The target was UPF0235 protein FHS83_001546 from Alphaproteobacteria, or possibly one domain of it.

Target sequence: MDETVTFHVRLTPKGGRDAVEGWETASDGSRHVKARVRAVPEDGKANAALVQLLAKTLGVPKSAIEIVAGATARLKRIEARGENLRARLEAL

Starting nanobody, numbered sequentially along the chain: QVQLVESGGGLVQPGGRLRLSCAASGFSIRSVTMQWYRQSPGTERELVAAIKADSGSTDYGDSVKGRFTISRDNAKTTVYLEMNSLKPEDTATYYCSAEDSFLQYWGRGTQVTVSS

The predicted pose of the binder on its target:
């Protein structure tokens, strides 16, 4: 059965590589995944690259990944659907 | 694997009442904040009610204060939303959610429709 989860990602566009860099704790105690993509931020290109990167990293189709908030911000809220997502996300 | 399953939605007349249930599995509901959200088509999900982990303290959206009550039964791993004095503007899909410092988990939702 699929889980549906949301989590935060801090995205660095034009970052020299496409990579998920693990979890980071913000000063308020909240946690987010750090990620970078080569793509530029304009015209949704960085967002599209992020979706592809997360899908590959989590082993789910791109259609199972959605940016649900923060489309124009570095800190984004991601919704993902798939099996065993908690375990996969904890392993980053 | 974490699962949240809502039930108890339906059609009710204005002024009526409903009780929603959220059966949780795969985790302890004592260790997370349990929440109810709702969403109407074309709008963002809005927080309706929350019950915090160990303290059990509750919080409510302004539009439902005094009419809705969140509670939990830790032995049954179930969270409830008692909805009284229902209004047409309460019509929405209601989602159960569980949140820790990493993730927020979502159920499939249950439809509540308040109409004459």
């Amino acid at each position: 059965m699929d889980e549906t989860v949301t989590f935060h990602v801090r995205l660095t566009p034009k970052g020299g590589r496409d990579a998920v860099e693990g979890w980071e704790t913000a000063s308020d105690g909240s946690r987010h995944v750090k990620a970078r993509v080569r793509a530029v931020p304009e015209d949704g290109k960085a967002n599209a690259a992020l979706v592809q990167l997360l899908a590959k990293t989590l082993g789910v189709p791109k259609s199972a990944i959605e940016i649900v908030a923060g489309a124009t911000a570095r800190l984004k809220r991601i919704e993902a659907r798939g099996e065993n997502l908690r375990a996969r996300l904890e392993a980053l | 694997q974490v699962q949240l399953v809502e039930s108890g939605g339906g059609l009710v007349q204005p002024g009526g009442r409903l009780r929603l249930s959220c059966a949780a599995s795969g985790f302890s509901i004592r260790s997370v904040t349990m929440q109810w959200y709702r969403q109407s088509p074309g709008t963002e999900r809005e927080l309706v009610a929350a019950i915090k982990a160990d303290s059990g303290s509750t919080d409510y959206g302004d539009s439902v204060k005094g009419r809705f009550t969140i509670s939990r039964d830790n032995a049954k791993t179930t969270v409830y939303l008692e909805m009284n004095s229902l209004k047409p503007e309460d019509t929405a899909t209601y989602y159960c959610s569980a949140e820790d410092s990493f993730l927020q988990y979502w159920g499939r939702g249950t439809q509540v429709t308040v109409s004459s």

All structures and binding effects described here came from computation, and none was measured in an experiment.

The first step was Leu103→Ser + Tyr105→Asp, both in the binder's CDR3. Leu103 had rested against the target's Phe7, Arg86 and Leu89, while Tyr105 lay on Val5 and Arg86 and hydrogen-bonded to the arginine. Predicted binding was far weaker, and the starting design remained the reference. The variant had no reliable docked position. Two small polar side chains probably could not cover this largely hydrophobic patch, although the loss could not be divided between them.

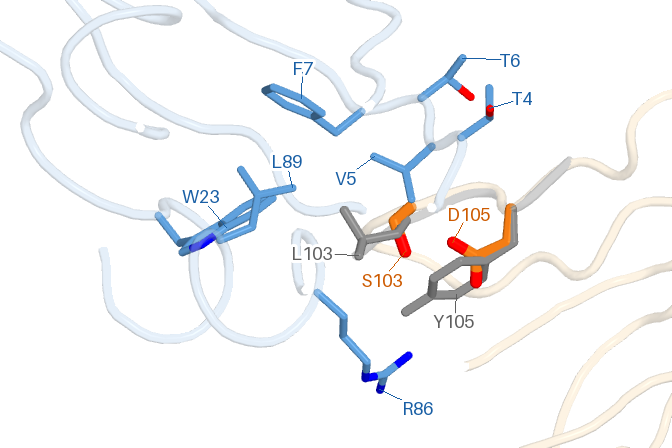
Leu103→Ser + Tyr105→Asp overlaid on the reference pose near Val5, Phe7, Arg86 and Leu89, with old side chains gray, new ones orange and target residues blue. Only one of the repeated predictions is pictured each time, with dashes for its possible hydrogen bonds; the text follows the consensus of the predictions, so the two can differ.

Asp100→Arg + Phe102→Ile came next, also in CDR3. Asp100 had formed a salt bridge with the target's Arg86, and Phe102 had leaned on its Trp23 and Arg31. The pair ranked much lower and was dropped. No dependable pose emerged. Placing an arginine beside Arg86 may have caused repulsion, but the branched isoleucine could also have fitted badly.

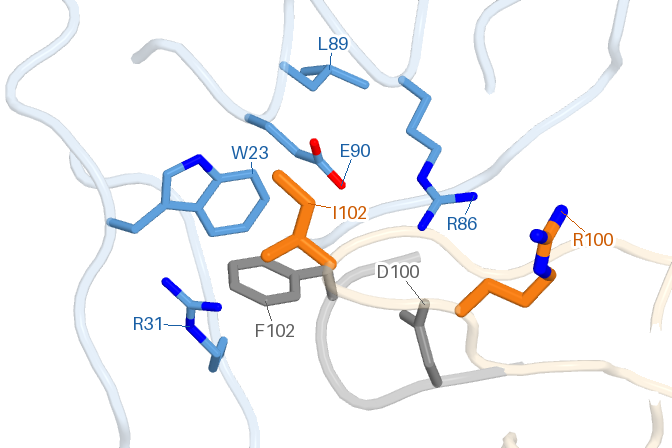
Asp100→Arg + Phe102→Ile with the target's Trp23, Arg31 and Arg86.

Leu103→Trp enlarged the side chain that sat against the target's Phe7, Arg86 and Leu89. The modelled interaction got weaker, so leucine stayed. Tryptophan reached Val5, Trp23 and Glu90 and still touched Arg86 and Leu89, but it lost Phe7, and the binder's Asp100 lost its salt bridge. The indole seemed to spread across the patch without settling into it as leucine had.

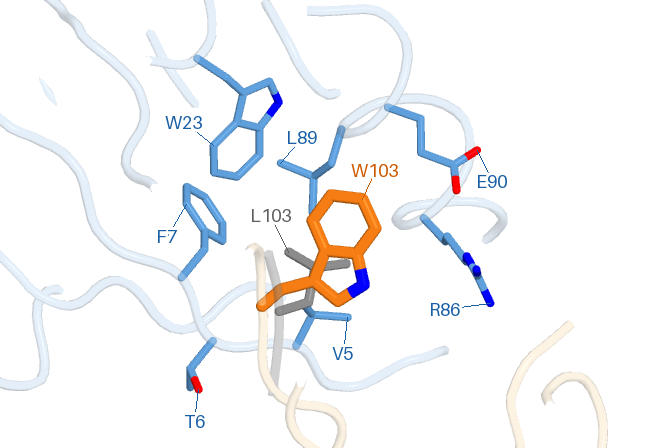
Leu103→Trp among the target's Val5, Phe7, Trp23, Arg86, Leu89 and Glu90.

Gln104→Trp altered a CDR3 residue that paired backbone to backbone with Thr6, on a target strand, and also hydrogen-bonded to Arg77. This was a poorer predicted binder and was set aside. It could not be placed on the target with confidence. A rigid ring was presumably a poor substitute for a slender amide that could accept a hydrogen bond from arginine.

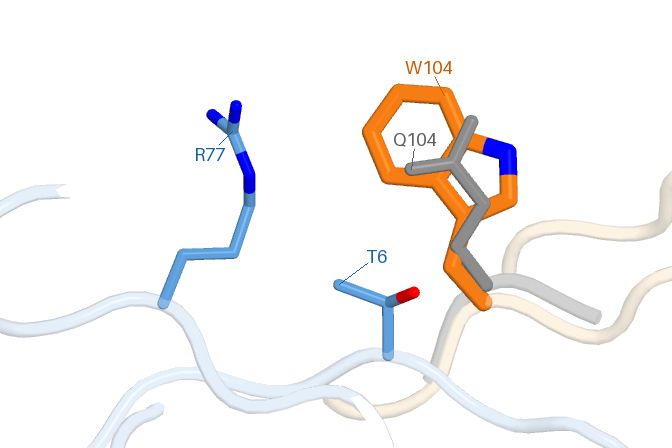
Gln104→Trp beside the target's Thr6 and Arg77.

Phe102→Glu put an acid in place of the ring lying on the target's Trp23 and Arg31. Predicted affinity was higher, and the variant became the reference. Glutamate kept both contacts and added a salt bridge to Arg31, while the bridge from the binder's Asp100 to Arg86 disappeared. The new charge pair may have helped, but so may the removal of a bulky ring.

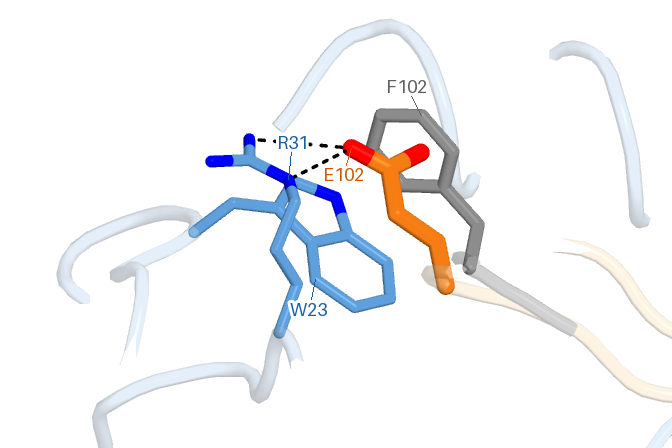
Phe102→Glu next to the target's Trp23 and Arg31.

The following step combined Phe27→Ile in CDR1 with Ala53→Pro in CDR2. Phe27 had only grazed the target's Arg86, and Ala53 had made no lasting contact. The design ranked higher, and both mutations were carried forward. Neither new residue engaged the target steadily, and the binder's Val2 stopped packing against the target's Glu3, so the contacts did not explain the gain. An effect on the shape or stiffness of the loops was possible.

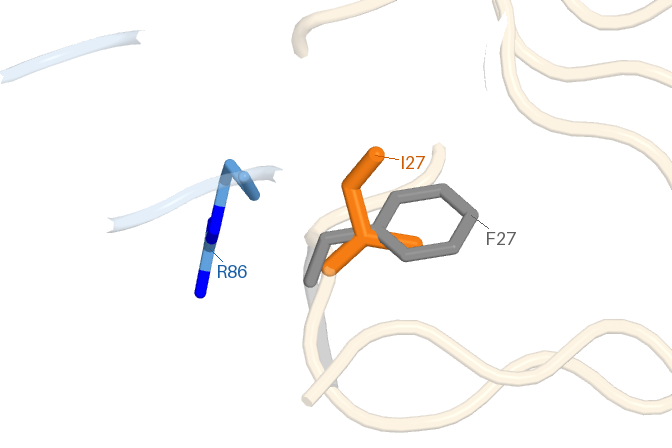
Phe27→Ile near the target's Arg86.

Ile27→Phe + Asp100→Glu restored the CDR1 ring and lengthened the CDR3 acid. In the reference, neither residue held a steady contact with the target. Predicted binding was weaker, and the reference was kept. Phe27 brushed Arg86 again, Glu100 formed a salt bridge with it, the binder's Val2 regained Glu3, and Glu102 touched the target's Ser30. However, Glu102 lost its bridge to Arg31, Leu103 came off Arg86, and Gln104 lost a hydrogen bond to Thr6. Together the mutations appeared to unsettle the rest of CDR3.

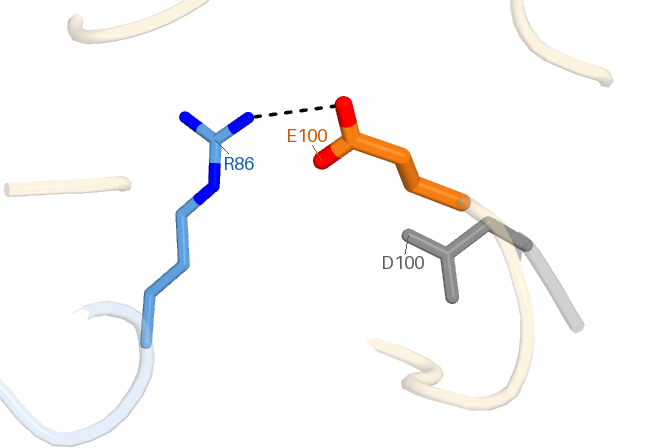
Asp100→Glu with the target's Arg86.

Leu103→Tyr + Tyr105→Trp made both side chains larger. By then Leu103 was in contact with the target's Val5, Phe7, Trp23, Arg86 and Leu89, and Tyr105 with Val5 and Arg86. The modelled interaction became much weaker, and neither mutation was retained. Trp105 kept the same partners. Tyr103 hydrogen-bonded to the backbone of Glu90 but lost Phe7 and Arg86. As with tryptophan at 103, an aromatic ring failed to hold Phe7, which suggested a poor fit there, though Trp105 may have shared the blame.

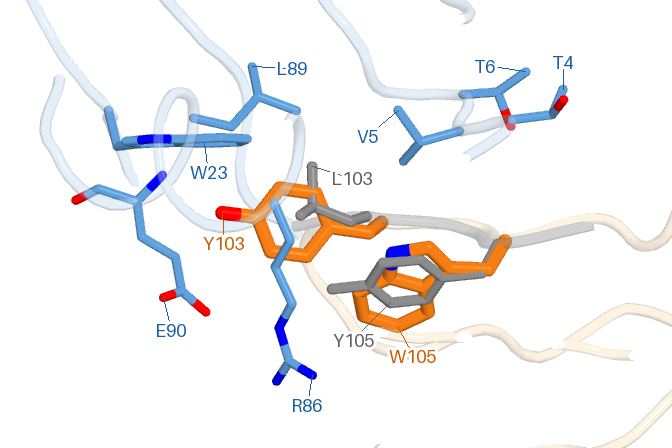
Leu103→Tyr + Tyr105→Trp against the target's Val5, Trp23, Arg86, Leu89 and Glu90.

Leu103→Lys + Tyr105→Leu changed the same two residues, the leucine in the target's Val5, Phe7, Trp23, Arg86 and Leu89 cluster and the tyrosine over Val5 and Arg86. The result was a far poorer predicted binder, which was discarded. Its position on the target was uncertain. Lysine would have brought a charge into hydrophobic surroundings near Arg86, and leucine at 105 lacked a flat face to lay against that arginine.

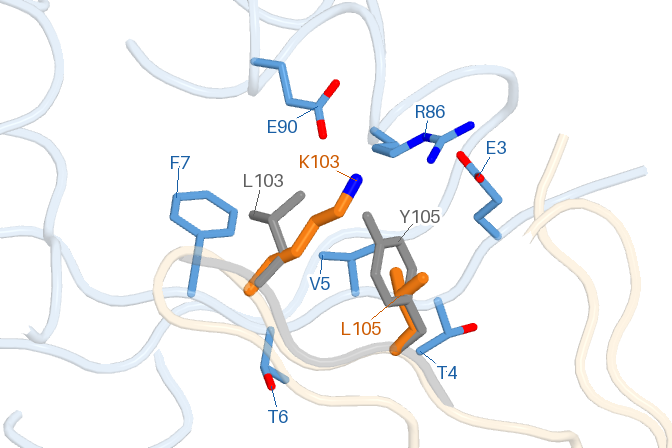
Leu103→Lys + Tyr105→Leu overlaid on the reference pose by the target's Val5, Phe7, Arg86 and Glu90.

With Leu103→Asn + Tyr105→Lys, the leucine in that cluster became an amide and the tyrosine on Val5 and Arg86 became a base. Predicted affinity fell sharply, leaving the reference in place. Again there was no trustworthy pose. Asparagine is close to leucine in size but costly to bury without hydrogen-bond partners, and lysine may have been repelled by the target's Arg86.

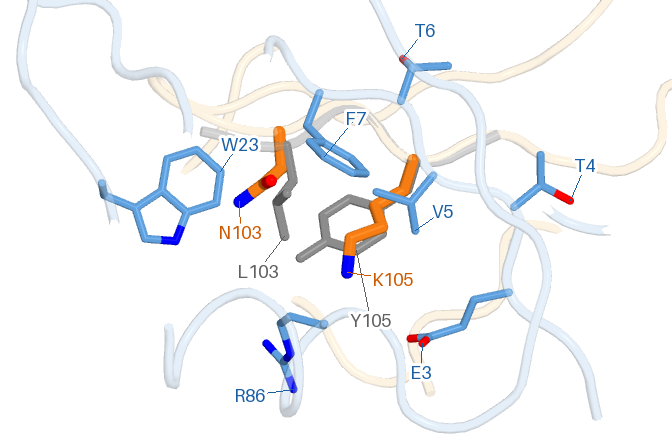
Leu103→Asn + Tyr105→Lys overlaid on the reference pose by the target's Val5, Phe7, Trp23 and Arg86.

Asp100→Glu was then made alone, at a position with no persistent target contact. It ranked lower and was not adopted. The longer acid bridged to the target's Arg86 but also came close to the like-charged Glu90. Once more the binder's Glu102 lost its bridge to Arg31 and Gln104 its hydrogen bond to Thr6. Those losses therefore did not require Phe27, and they probably outweighed the new salt bridge.

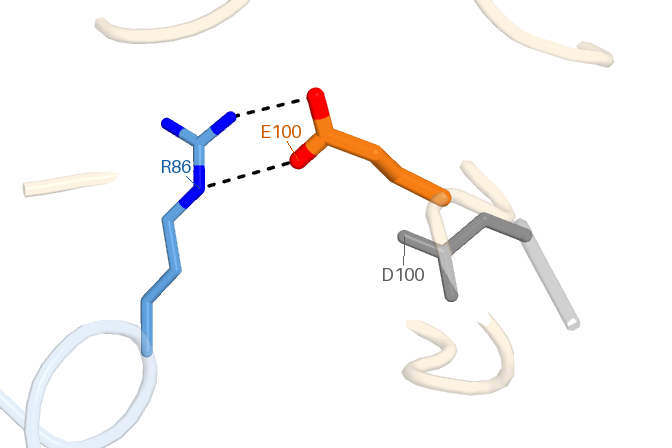
Asp100→Glu beside the target's Arg86.

Gly26→Tyr + Glu102→Tyr introduced rings into CDR1 and CDR3. Gly26 had hydrogen-bonded through its backbone to the target's Arg86, while Glu102 had lain against Trp23 and Arg31 and formed a salt bridge with the latter. Predicted binding weakened, so both mutations were dropped. Tyr26 kept the backbone bond and added nothing. Tyr102 kept the packing but offered Arg31 a hydrogen bond in place of the bridge, and the target's Val5 lost contact with Leu103 while gaining the framework's Trp106. Renewed bulk at 102 may have shifted the loop, although a cost from replacing Gly26 could not be excluded.

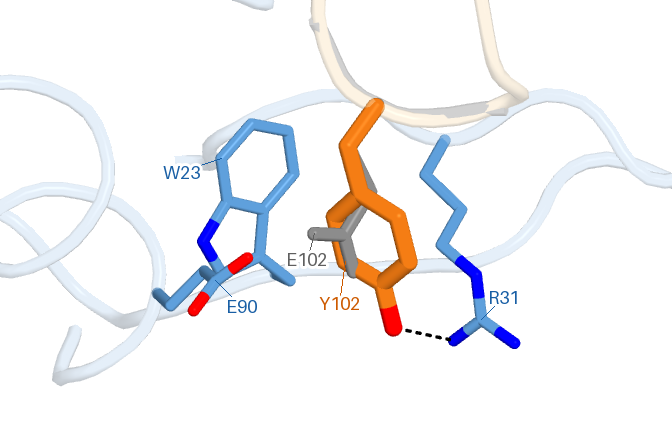
Glu102→Tyr with the target's Trp23, Arg31 and Glu90.

Glu102→Gly removed the side chain altogether, along with its packing on the target's Trp23 and Arg31 and its salt bridge. The modelled interaction got stronger, and this design became the reference. Glycine made only light contact with Thr6, Phe7, His8, Trp23 and Arg31. The neighboring Ser101 gained a backbone hydrogen bond to Arg31, while Leu103 no longer touched Arg86. Glycine's small size and backbone freedom probably let the loop sit closer to the target. This also suggested that part of glutamate's earlier advantage had come from losing the ring.

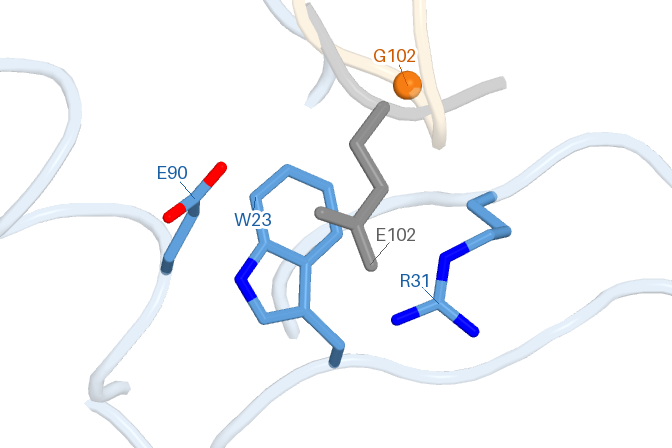
Glu102→Gly near the target's Trp23, Arg31 and Glu90.

The next step was Asp54→Glu + Gln104→Gly. Asp54, in CDR2, had no steady partner, whereas Gln104 paired with the backbone of the target's Thr6 and made further hydrogen bonds to Thr6 and Arg77. Predicted affinity was lower, and the reference did not change. Glu54 stayed out of the interface, and Gly104 preserved only the backbone pairing. Losing the glutamine's other bonds was the likelier cause, though the mutations were not tested separately.

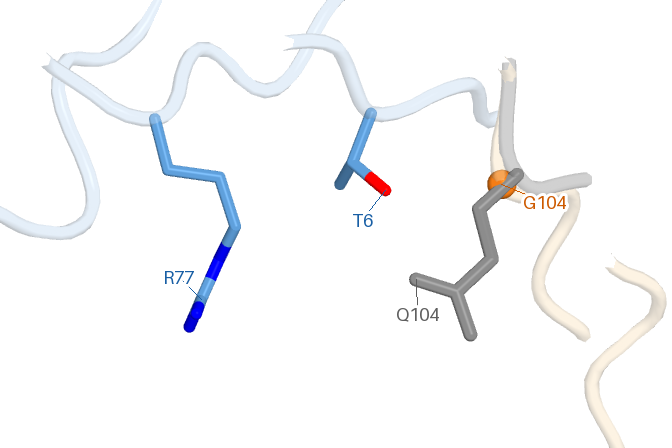
Gln104→Gly with the target's Thr6 and Arg77.

Tyr105→Arg replaced only the ring that covered the target's Val5 and Arg86. The variant ranked far lower and was rejected. It had no well-defined binding pose. Arginine likely gave poor cover to the valine while setting one positive charge against another. A change at 105 was thus enough to disrupt the modelled complex even with Leu103 intact.

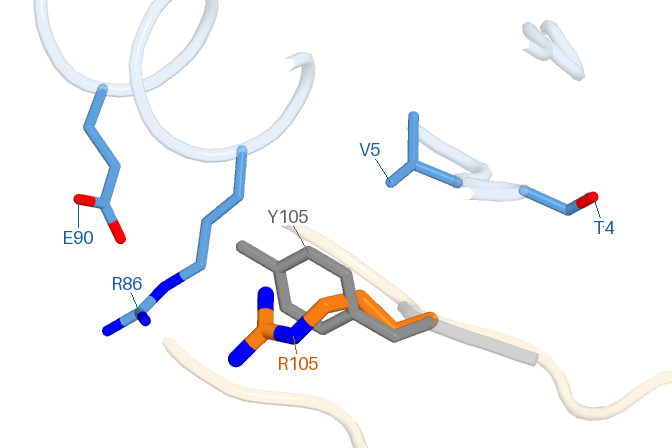
Tyr105→Arg by the target's Thr4, Val5, Arg86 and Glu90.

Asp100→Glu returned, now in the Gly102 background, where the aspartate still had no steady target contact. Predicted binding was essentially unchanged, and aspartate was retained. Glu100 again bridged to the target's Arg86 and approached Glu90, but no other contacts were lost. The attraction and repulsion may have roughly cancelled, and this time there was no Glu102 salt bridge to disturb.

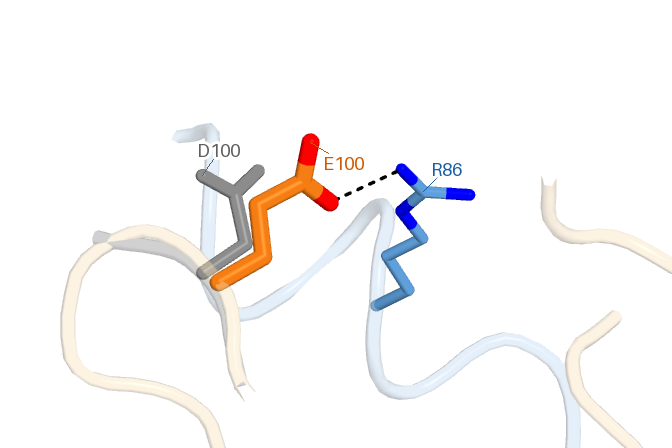
Asp100→Glu alongside the target's Arg86.

Ser101→Asn changed the CDR3 residue whose backbone hydrogen-bonded to the target's Arg31. It ranked about level with the reference, which was kept. Asparagine preserved the bond and added packing against Arg31, and the binder's Asp100 regained its salt bridge to Arg86. The extra contacts brought no evident benefit, consistent with this position working mainly through its backbone.

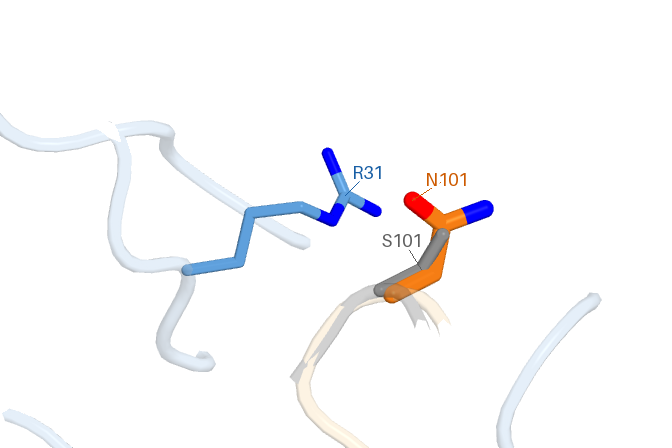
Ser101→Asn next to the target's Arg31.

Ser101→Val put a branched, nonpolar side chain on that same backbone link to the target's Arg31. This was a poorer predicted binder, so serine stayed. Valine kept the hydrogen bond, packed against Arg31 and restored the Asp100 bridge to Arg86, just as asparagine had. The contacts did not account for the difference. Branching close to the backbone may have strained the loop.

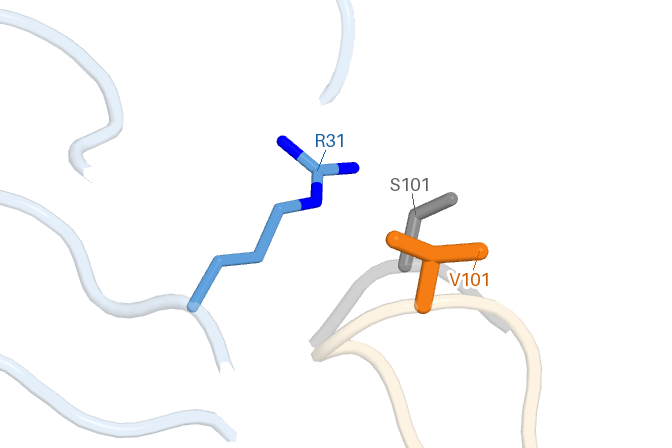
Ser101→Val next to the target's Arg31.

Leu103→Glu placed an acid where leucine nestled among the target's Val5, Phe7, Trp23 and Leu89. The modelled interaction got far weaker, and leucine was kept. No convincing pose was found. Burying a carboxylate among these hydrophobic residues, with the target's Glu90 nearby, was probably too costly.

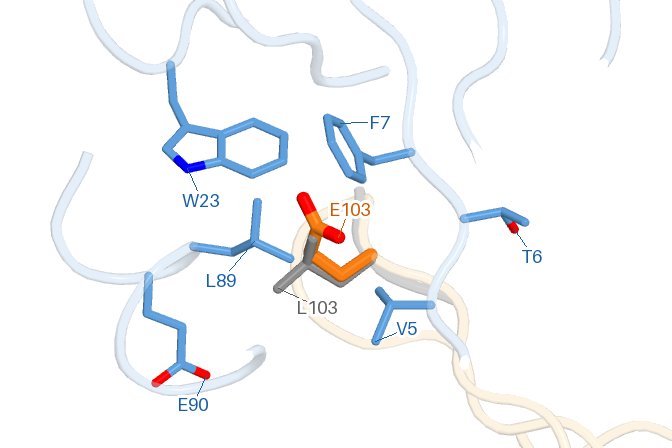
Leu103→Glu overlaid on the reference pose among the target's Val5, Phe7, Trp23, Leu89 and Glu90.

The best design overall was the reference established by Glu102→Gly. It differed from the starting nanobody by Phe27→Ile + Ala53→Pro + Phe102→Gly, ranked far higher, and had a confidently predicted interface.

Final sequence: QVQLVESGGGLVQPGGRLRLSCAASGISIRSVTMQWYRQSPGTERELVAAIKPDSGSTDYGDSVKGRFTISRDNAKTTVYLEMNSLKPEDTATYYCSAEDSGLQYWGRGTQVTVSS

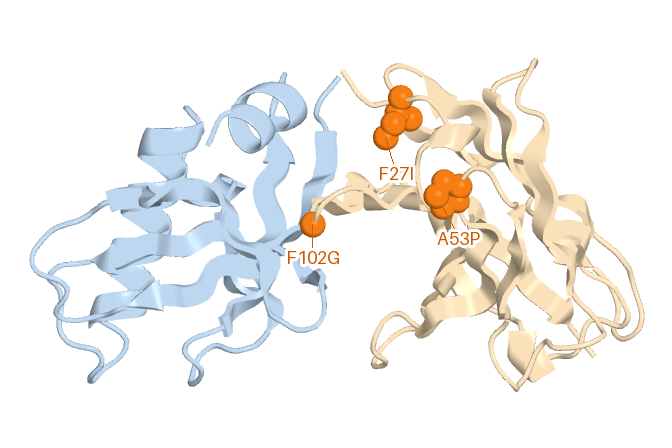
The whole final complex, with the target pale blue, the binder pale orange and the side chains that differ from the start as orange spheres.

The predictions favored a binder that ran along the target's N-terminal strand, with the backbones of Gln104 and Trp106 paired to Thr6 and Thr4, and its own first three residues against the target's Met1 and Glu3. Three side chains appeared to carry much of the interface. Position 103 did best as leucine, a medium-sized aliphatic residue fitted among Val5, Phe7, Trp23 and Leu89. Position 104 suited glutamine, whose amide could bond to Thr6 and Arg77. Position 105 suited tyrosine, with its ring over Val5 and Arg86. Every variant that altered one of these three ranked lower, though many changed two residues at once.

Near the target's Trp23 and Arg31, the predictions favored glycine at 102 and a small polar residue, serine or asparagine, at 101, whose backbone could bond to Arg31. The binder's Gly26 made a similar backbone bond to Arg86. Ile27 and Pro53 helped as a pair, for reasons the contacts left open. The changes to avoid were charge or extra bulk at 103, a large ring at 104, a positive charge at 105, valine at 101 and probably aromatic residues at 102. Adding a salt bridge from position 100 to Arg86 never raised predicted affinity, and a close fit of the CDR3 backbone and its hydrophobic side chains seemed to matter more than extra charge pairs.